Q: The target is a DUF6036 domain-containing protein from Pseudomonadota: MRRDQLEHIIRAAADVTGEHEFIIIGSQAILGQYPNAPAPLLISREADLYPRHRPELSIEIEGSLGSGSRFDKTFTYHADGVSPTTATLPEGWERRLTKIQNPNTKGATGWCIDVHDIAIAKYVAGREKDQRYNKEL

The starting binder is a nanobody: QVQLAESGGGLVQPGGSLRLSCSASGGISFKNDMGWYRQAPGKQRELVASISGILAEITNYADSVKGRFTISRDNVEKRVYLEMNNLKPEDTAVYYCNAKFLGTNYWGQGTQVTVSS

Where do they meet?

A: Every structure and outcome here is a computed prediction, not a measurement. Both chains are numbered sequentially, with no antibody scheme.

The nanobody's CDR1 loop faces an acidic cluster, target Glu46, Asp48 and Asp80. CDR2 lies against a less polar stretch that includes target Ile25, Val82, Thr86 and Ile118. CDR3 rests on the helix carrying target Pro55, Glu56 and Ile59. The starting design is the first template, and any variant that outranks the template replaces it.

Q: The first trial is I28H+L55Q+T59L. Binder Ile28 grazes target Ile59 and Glu62. Binder Leu55 packs against target Gly26, Ile118 and Lys122, and its backbone hydrogen-bonds to that lysine. Binder Thr59's backbone bonds to target Arg132. What happens?

A: The variant ranks far lower, with no reliable binding pose. A polar glutamine may suit leucine's greasy surroundings poorly, but any of the three edits could be responsible.

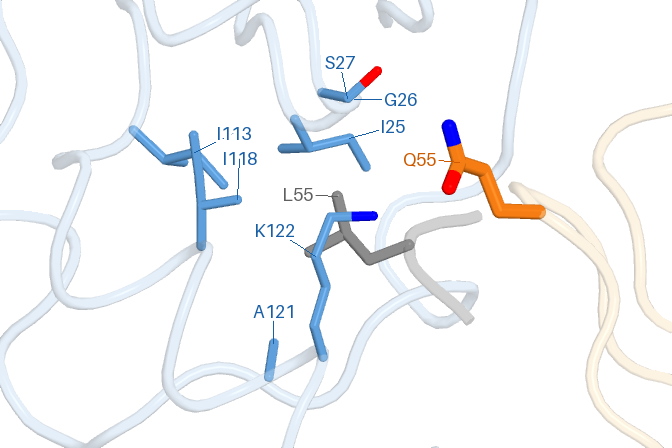
L55Q laid onto the template's pose near target Gly26, Ile118 and Lys122, with the old side chain gray, the new one orange and target residues blue. Each close-up shows one of several predicted models, with close polar atoms joined by dashes; the text follows the consensus of the predictions, so the two can differ.

Q: What about N32Y? Binder Asn32 hydrogen-bonds to the backbone of target Ser83 and packs against Thr86.

A: It ranks lower, and its placement is uncertain. Tyrosine's large ring probably cannot reproduce the close bond made by a short amide.

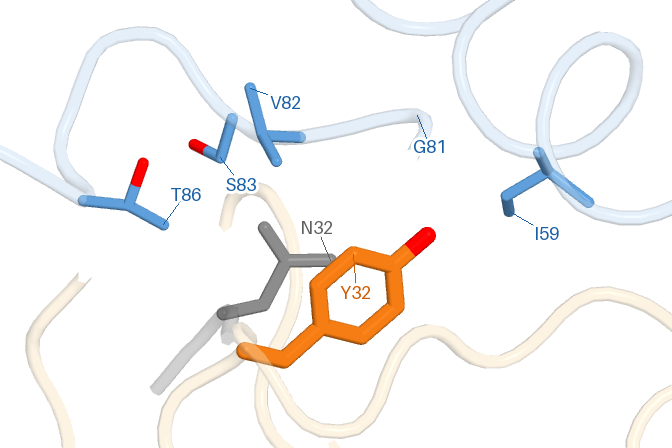
N32Y beside target Val82, Ser83 and Thr86.

Q: In I58H, the binder isoleucine being replaced rests on target Ala125. How does that fare?

A: Far lower in the ranking, without a dependable pose. Alanine offers only a methyl group, which plausibly suits an aliphatic partner better than a polar ring.

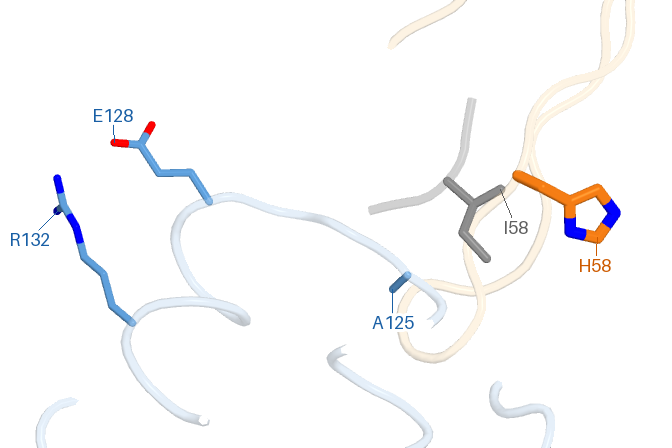
I58H near target Ala125, Glu128 and Arg132.

Q: F101Y adds a hydroxyl to binder Phe101, which lies against target Glu56, Ile59 and Ser83. What is the result?

A: The design ranks lower. The tyrosine gains a hydrogen bond to target Ser58 and keeps Ile59 and Ser83, but no longer packs on Glu56. The new bond apparently does not repay the lost packing.

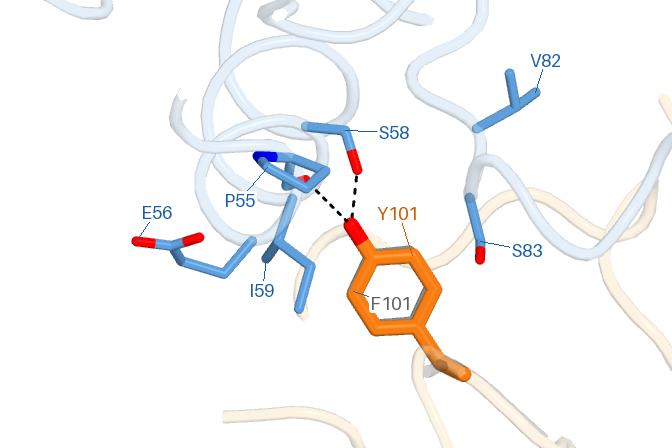
F101Y among target Glu56, Ser58, Ile59 and Ser83.

Q: How about I28R+S29T+G53Y? Binder Ile28 brushes target Ile59 and Glu62, binder Ser29 packs on Glu62, and binder Gly53 just reaches target Thr86.

A: This combination ranks far lower, and no convincing complex emerges. Each edit adds bulk, so crowding is possible, though it cannot be traced to one position.

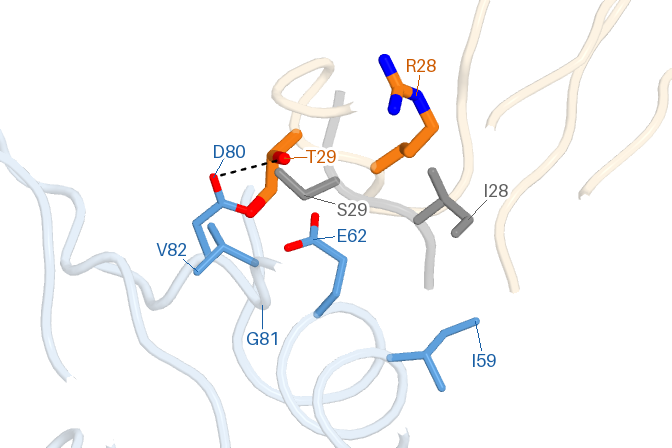
S29T and I28R near target Ile59, Glu62 and Asp80.

Q: And G53L alone, at that light contact with target Thr86?

A: It ranks below the template and has no clear pose. Glycine takes little room and permits unusual backbone angles, and CDR2 may need either property here.

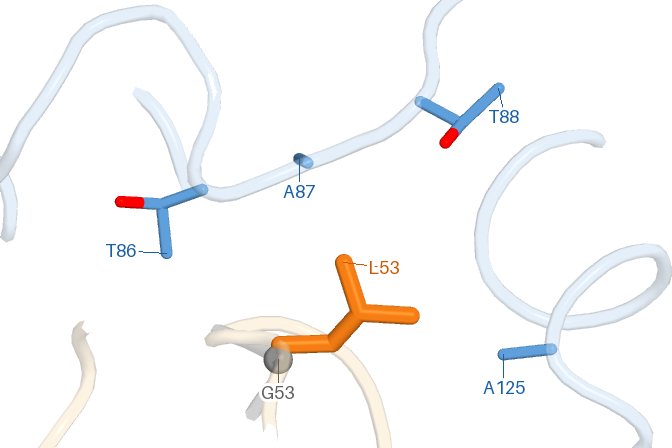
G53L near target Thr86, Ala87 and Thr88.

Q: I54V removes one carbon. Binder Ile54 packs against target Ile25, Asp48, Val82 and Thr86, and shares a backbone-to-backbone hydrogen bond with Thr86. Where does it land?

A: It ranks higher and becomes the template. Valine keeps all those contacts, while binder Ser29 gains a hydrogen bond to target Asp80. The smaller branched side chain may let the neighbouring loops settle more snugly.

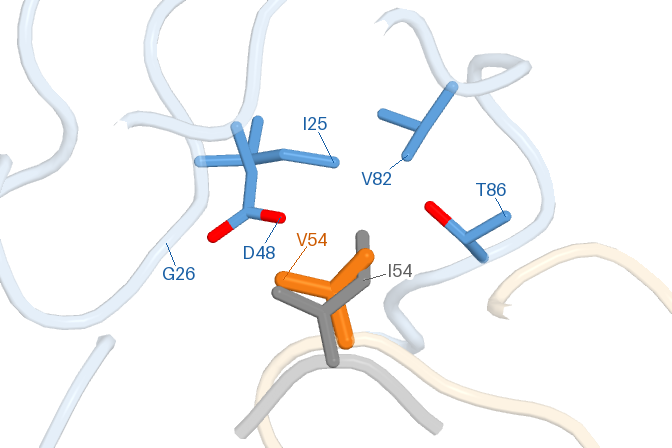
I54V among target Ile25, Asp48, Val82 and Thr86.

Q: Next is K31R+N32Y+L55F. Binder Lys31 forms salt bridges with target Glu46, Asp48 and Asp80. Binder Asn32 now bonds to both the backbone and side chain of target Ser83, and binder Leu55 packs on target Gly26, Ile118, Ala121 and Lys122. What follows?

A: The variant ranks far lower and cannot be placed confidently. N32Y has already done poorly alone, so this says little about arginine or phenylalanine individually.

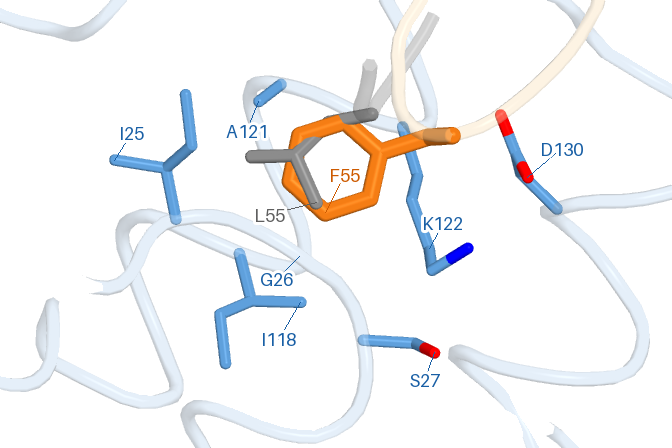
L55F near target Gly26, Ile118, Ala121 and Lys122.

Q: What of N32L+G53N+L55W? It changes the binder's asparagine at target Ser83, its glycine by Thr86 and its leucine against Ile118.

A: That ranks far lower too, with no trustworthy pose. Leucine has no side-chain hydrogen bonds to offer Ser83, and the other edits add bulk to CDR2. Any of these could contribute.

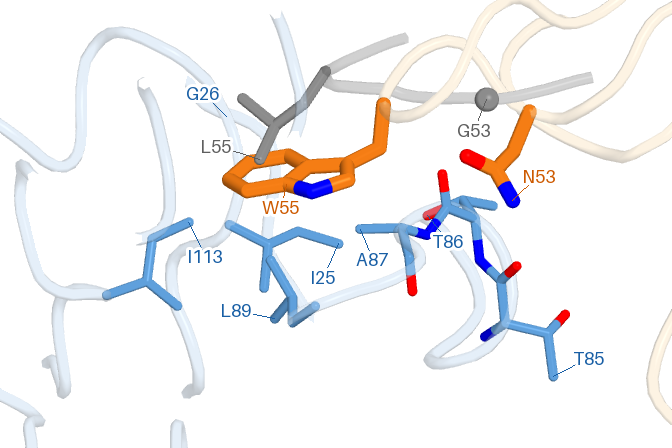
L55W and G53N laid onto the template's pose near target Ile25, Gly26, Thr86 and Ala87.

Q: In S29H+G53N+F101T, binder Ser29 starts out touching target Glu62 and bonding to Asp80. Binder Gly53 skims target Thr86, and binder Phe101 covers target Glu56, Ile59 and Ser83. How does it do?

A: Its rank falls far below the template's, and the pose is unresolved. Threonine probably covers less of the helix than a ring does, but the other edits cloud the picture.

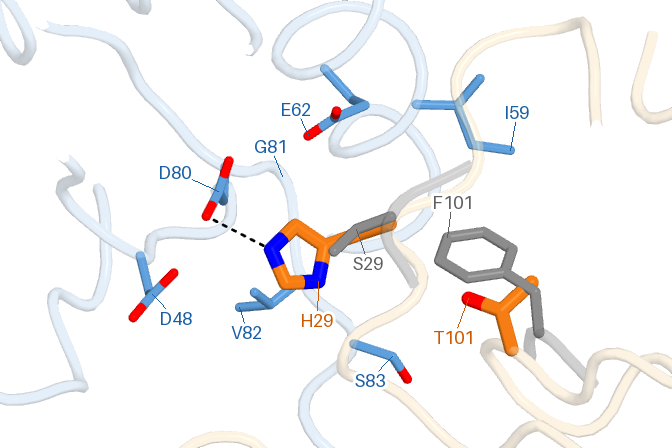
S29H and F101T near target Ile59, Glu62, Asp80 and Ser83.

Q: Binder Ala56 only grazes target Ala125. What does A56V do?

A: It ranks about the same, so the template stays. Valine packs against target Lys122 and Ala125. There seems to be room for it, but extra contact alone brings no clear gain.

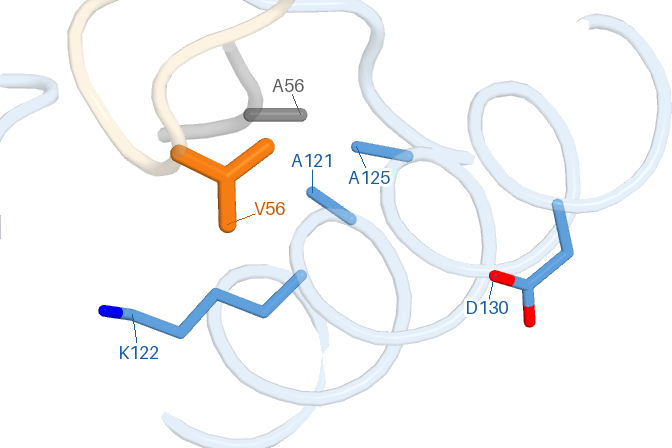
A56V beside target Lys122 and Ala125.

Q: And N105Q? Binder Asn105, in CDR3, has no lasting contact with the target.

A: The rank is essentially unchanged. Glutamine makes no lasting contact either, as might be expected of a conservative swap away from the interface.

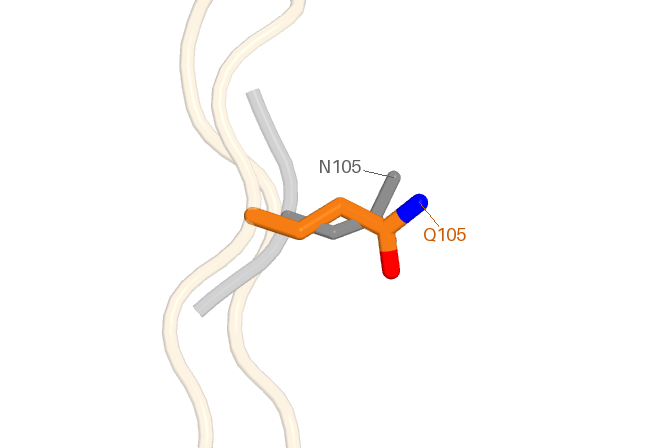
N105Q, with no target residue close enough to draw.

Q: N32H puts another polar residue in place of binder Asn32, which bonds to target Ser83 and packs on Thr86. What happens?

A: It ranks far lower. Histidine bonds to the backbone of target Gly81 and packs against Val82 and Ser83, losing the bonds to Ser83 and the contact with Thr86. Taken with the tyrosine result, this suggests that asparagine's size and geometry matter more than polarity alone.

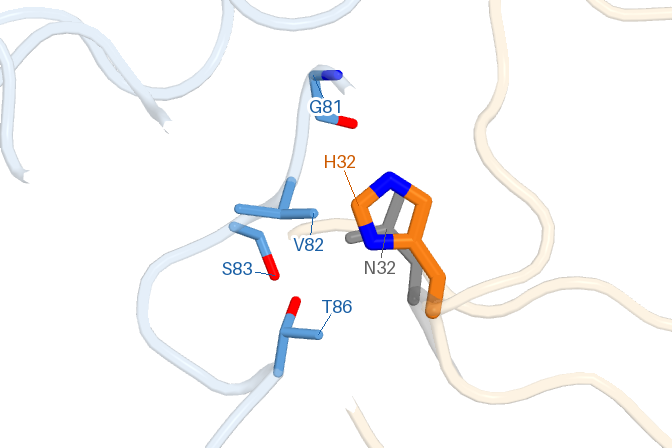
N32H beside target Gly81, Val82, Ser83 and Thr86.

Q: What about I28R+K31E+L55Y? Binder Ile28 brushes target Glu62, binder Lys31 pairs with the acidic cluster, and binder Leu55 sits against target Gly26, Ile118, Ala121 and Lys122.

A: The variant ranks far lower, with no credible pose. Glutamate would face three negatively charged residues, making repulsion a likely factor, although that edit is not isolated.

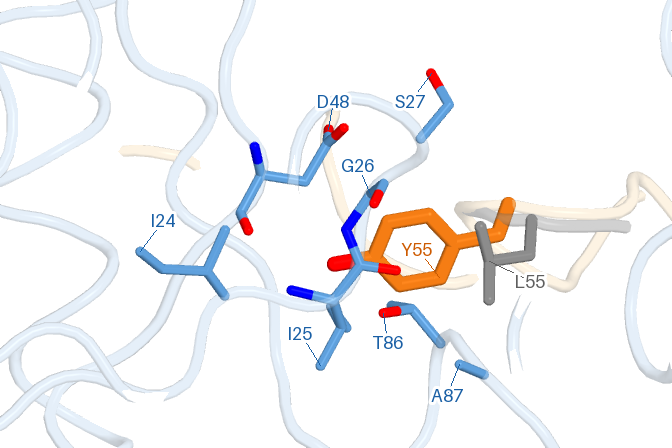
L55Y laid onto the template's pose near target Ile25, Gly26 and Ser27.

Q: V54F puts a ring where binder Val54 meets target Ile25, Asp48, Val82 and Thr86. How does it compare?

A: It ranks far lower and yields no reliable complex. Since valine outranks isoleucine, the pocket is probably too tight for phenylalanine.

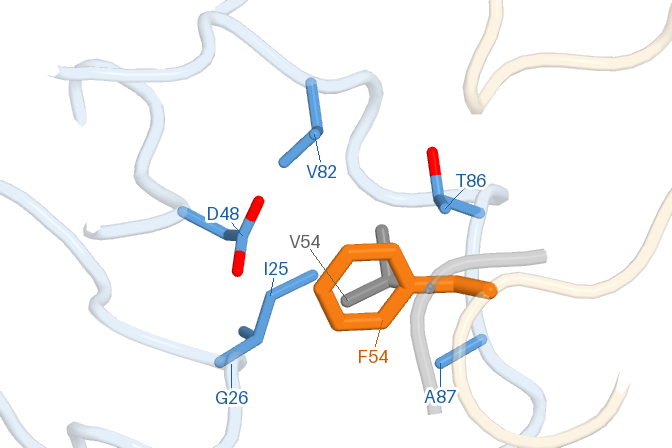
V54F among target Ile25, Asp48, Val82 and Thr86.

Q: Now F30L+D33E+A56V. Binder Phe30 and Asp33 make no steady contact with the target, and binder Ala56 grazes target Ala125. What is the outcome?

A: It ranks higher, and all three edits enter the template. Binder Val56 packs on target Lys122 and Ala125, while binder Leu30 and Glu33 stay out of steady contact. Binder Lys78 loses a hydrogen bond to the backbone of target Ser67.

The contacts do not explain the gain. A56V alone makes no clear difference, so one or both CDR1 edits may help by shaping the loop, perhaps together with the valine.

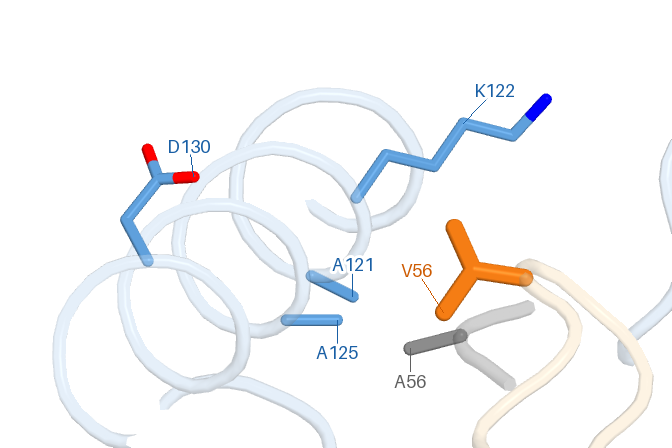
A56V near target Ala121, Lys122 and Ala125.

Q: What does V56A+T59S+F101W do? Binder Val56 packs on target Lys122 and Ala125, binder Thr59 now has no steady contact, and binder Phe101 lies on target Glu56, Ile59 and Ser83.

A: It ranks lower. The alanine only brushes target Ala121, Lys122 and Ala125, and the serine just reaches target Lys129. Tryptophan keeps Glu56 and Ile59 but loses Ser83, and binder Leu102 comes off target Pro55. The larger ring may unsettle CDR3, though the other edits could share the cost.

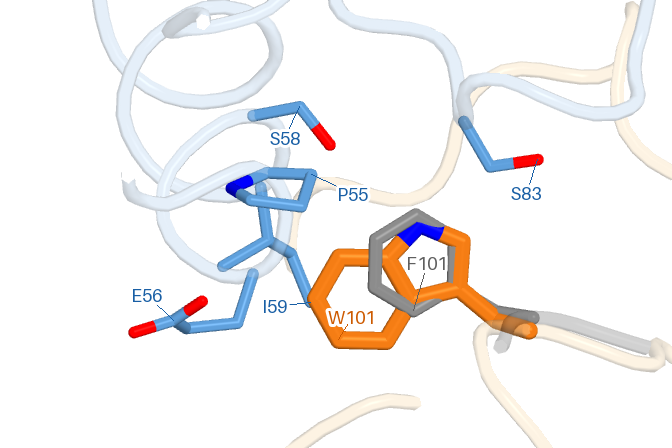
F101W near target Pro55, Glu56, Ile59 and Ser83.

Q: And G27T+K31L+V54A? Binder Gly27 lightly touches target Ile59, Glu62 and Gly63, binder Lys31 bridges to the acidic cluster, and binder Val54 fills the pocket by target Ile25 and Val82.

A: This ranks far lower. Threonine packs on target Ile59 and Gly63, and leucine on Asp80 and Val82, but the salt bridges are gone. Alanine keeps the backbone bond to target Thr86 while losing the pocket packing. Binder Leu55 also comes off target Lys122, and binder Lys78 off target Ser67. Lost charge pairing and an underfilled pocket are both plausible causes.

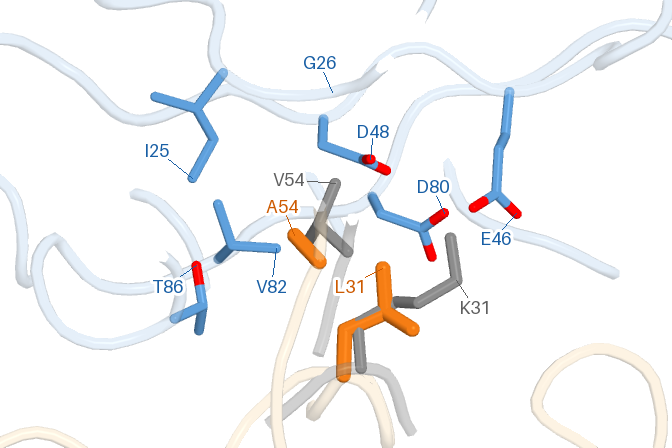
K31L and V54A near target Ile25, Glu46, Asp48, Asp80 and Val82.

Q: Which design is best overall?

A: The one carrying F30L+D33E+I54V+A56V: QVQLAESGGGLVQPGGSLRLSCSASGGISLKNEMGWYRQAPGKQRELVASISGVLVEITNYADSVKGRFTISRDNVEKRVYLEMNNLKPEDTAVYYCNAKFLGTNYWGQGTQVTVSS

It ranks far higher than the start, with moderate confidence in its predicted interface.

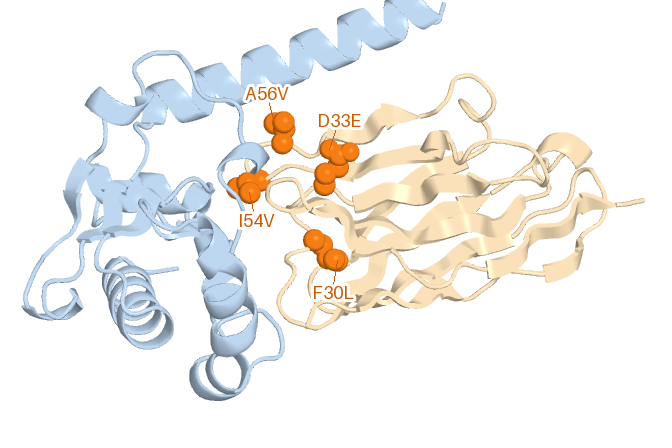
The whole final complex, with the target pale blue, the binder pale orange and the side chains that differ from the start as orange spheres.

Q: What does this target want from a binder?

A: The predictions favor a compact, branched hydrophobic residue at binder position 54, with valine the best of those tried against target Ile25, Asp48, Val82 and Thr86. They also favor Asn32 for bonding to target Ser83, phenylalanine at 101 against target Glu56 and Ile59, and keeping Gly53 and Ile58.

Binder Lys31 supplies positive charge to the acidic cluster, Leu55 supplies aliphatic packing against target Ile118 and Lys122, and Ser29 bonds to target Asp80. All three look worth keeping, though they are only ever changed alongside other residues. At the edges, binder Lys78 pairs with target Glu62 and binder Leu102 packs on target Pro55. Binder Leu30, Glu33 and Val56 are favored as a set.

The predictions argue against rings at binder positions 32 and 54, histidine at 58, added bulk at 53 and a hydroxyl on the ring at 101. Removing the charge at 31 also looks risky. A new hydrogen bond or contact appears to be a poor trade when it displaces one that already fits.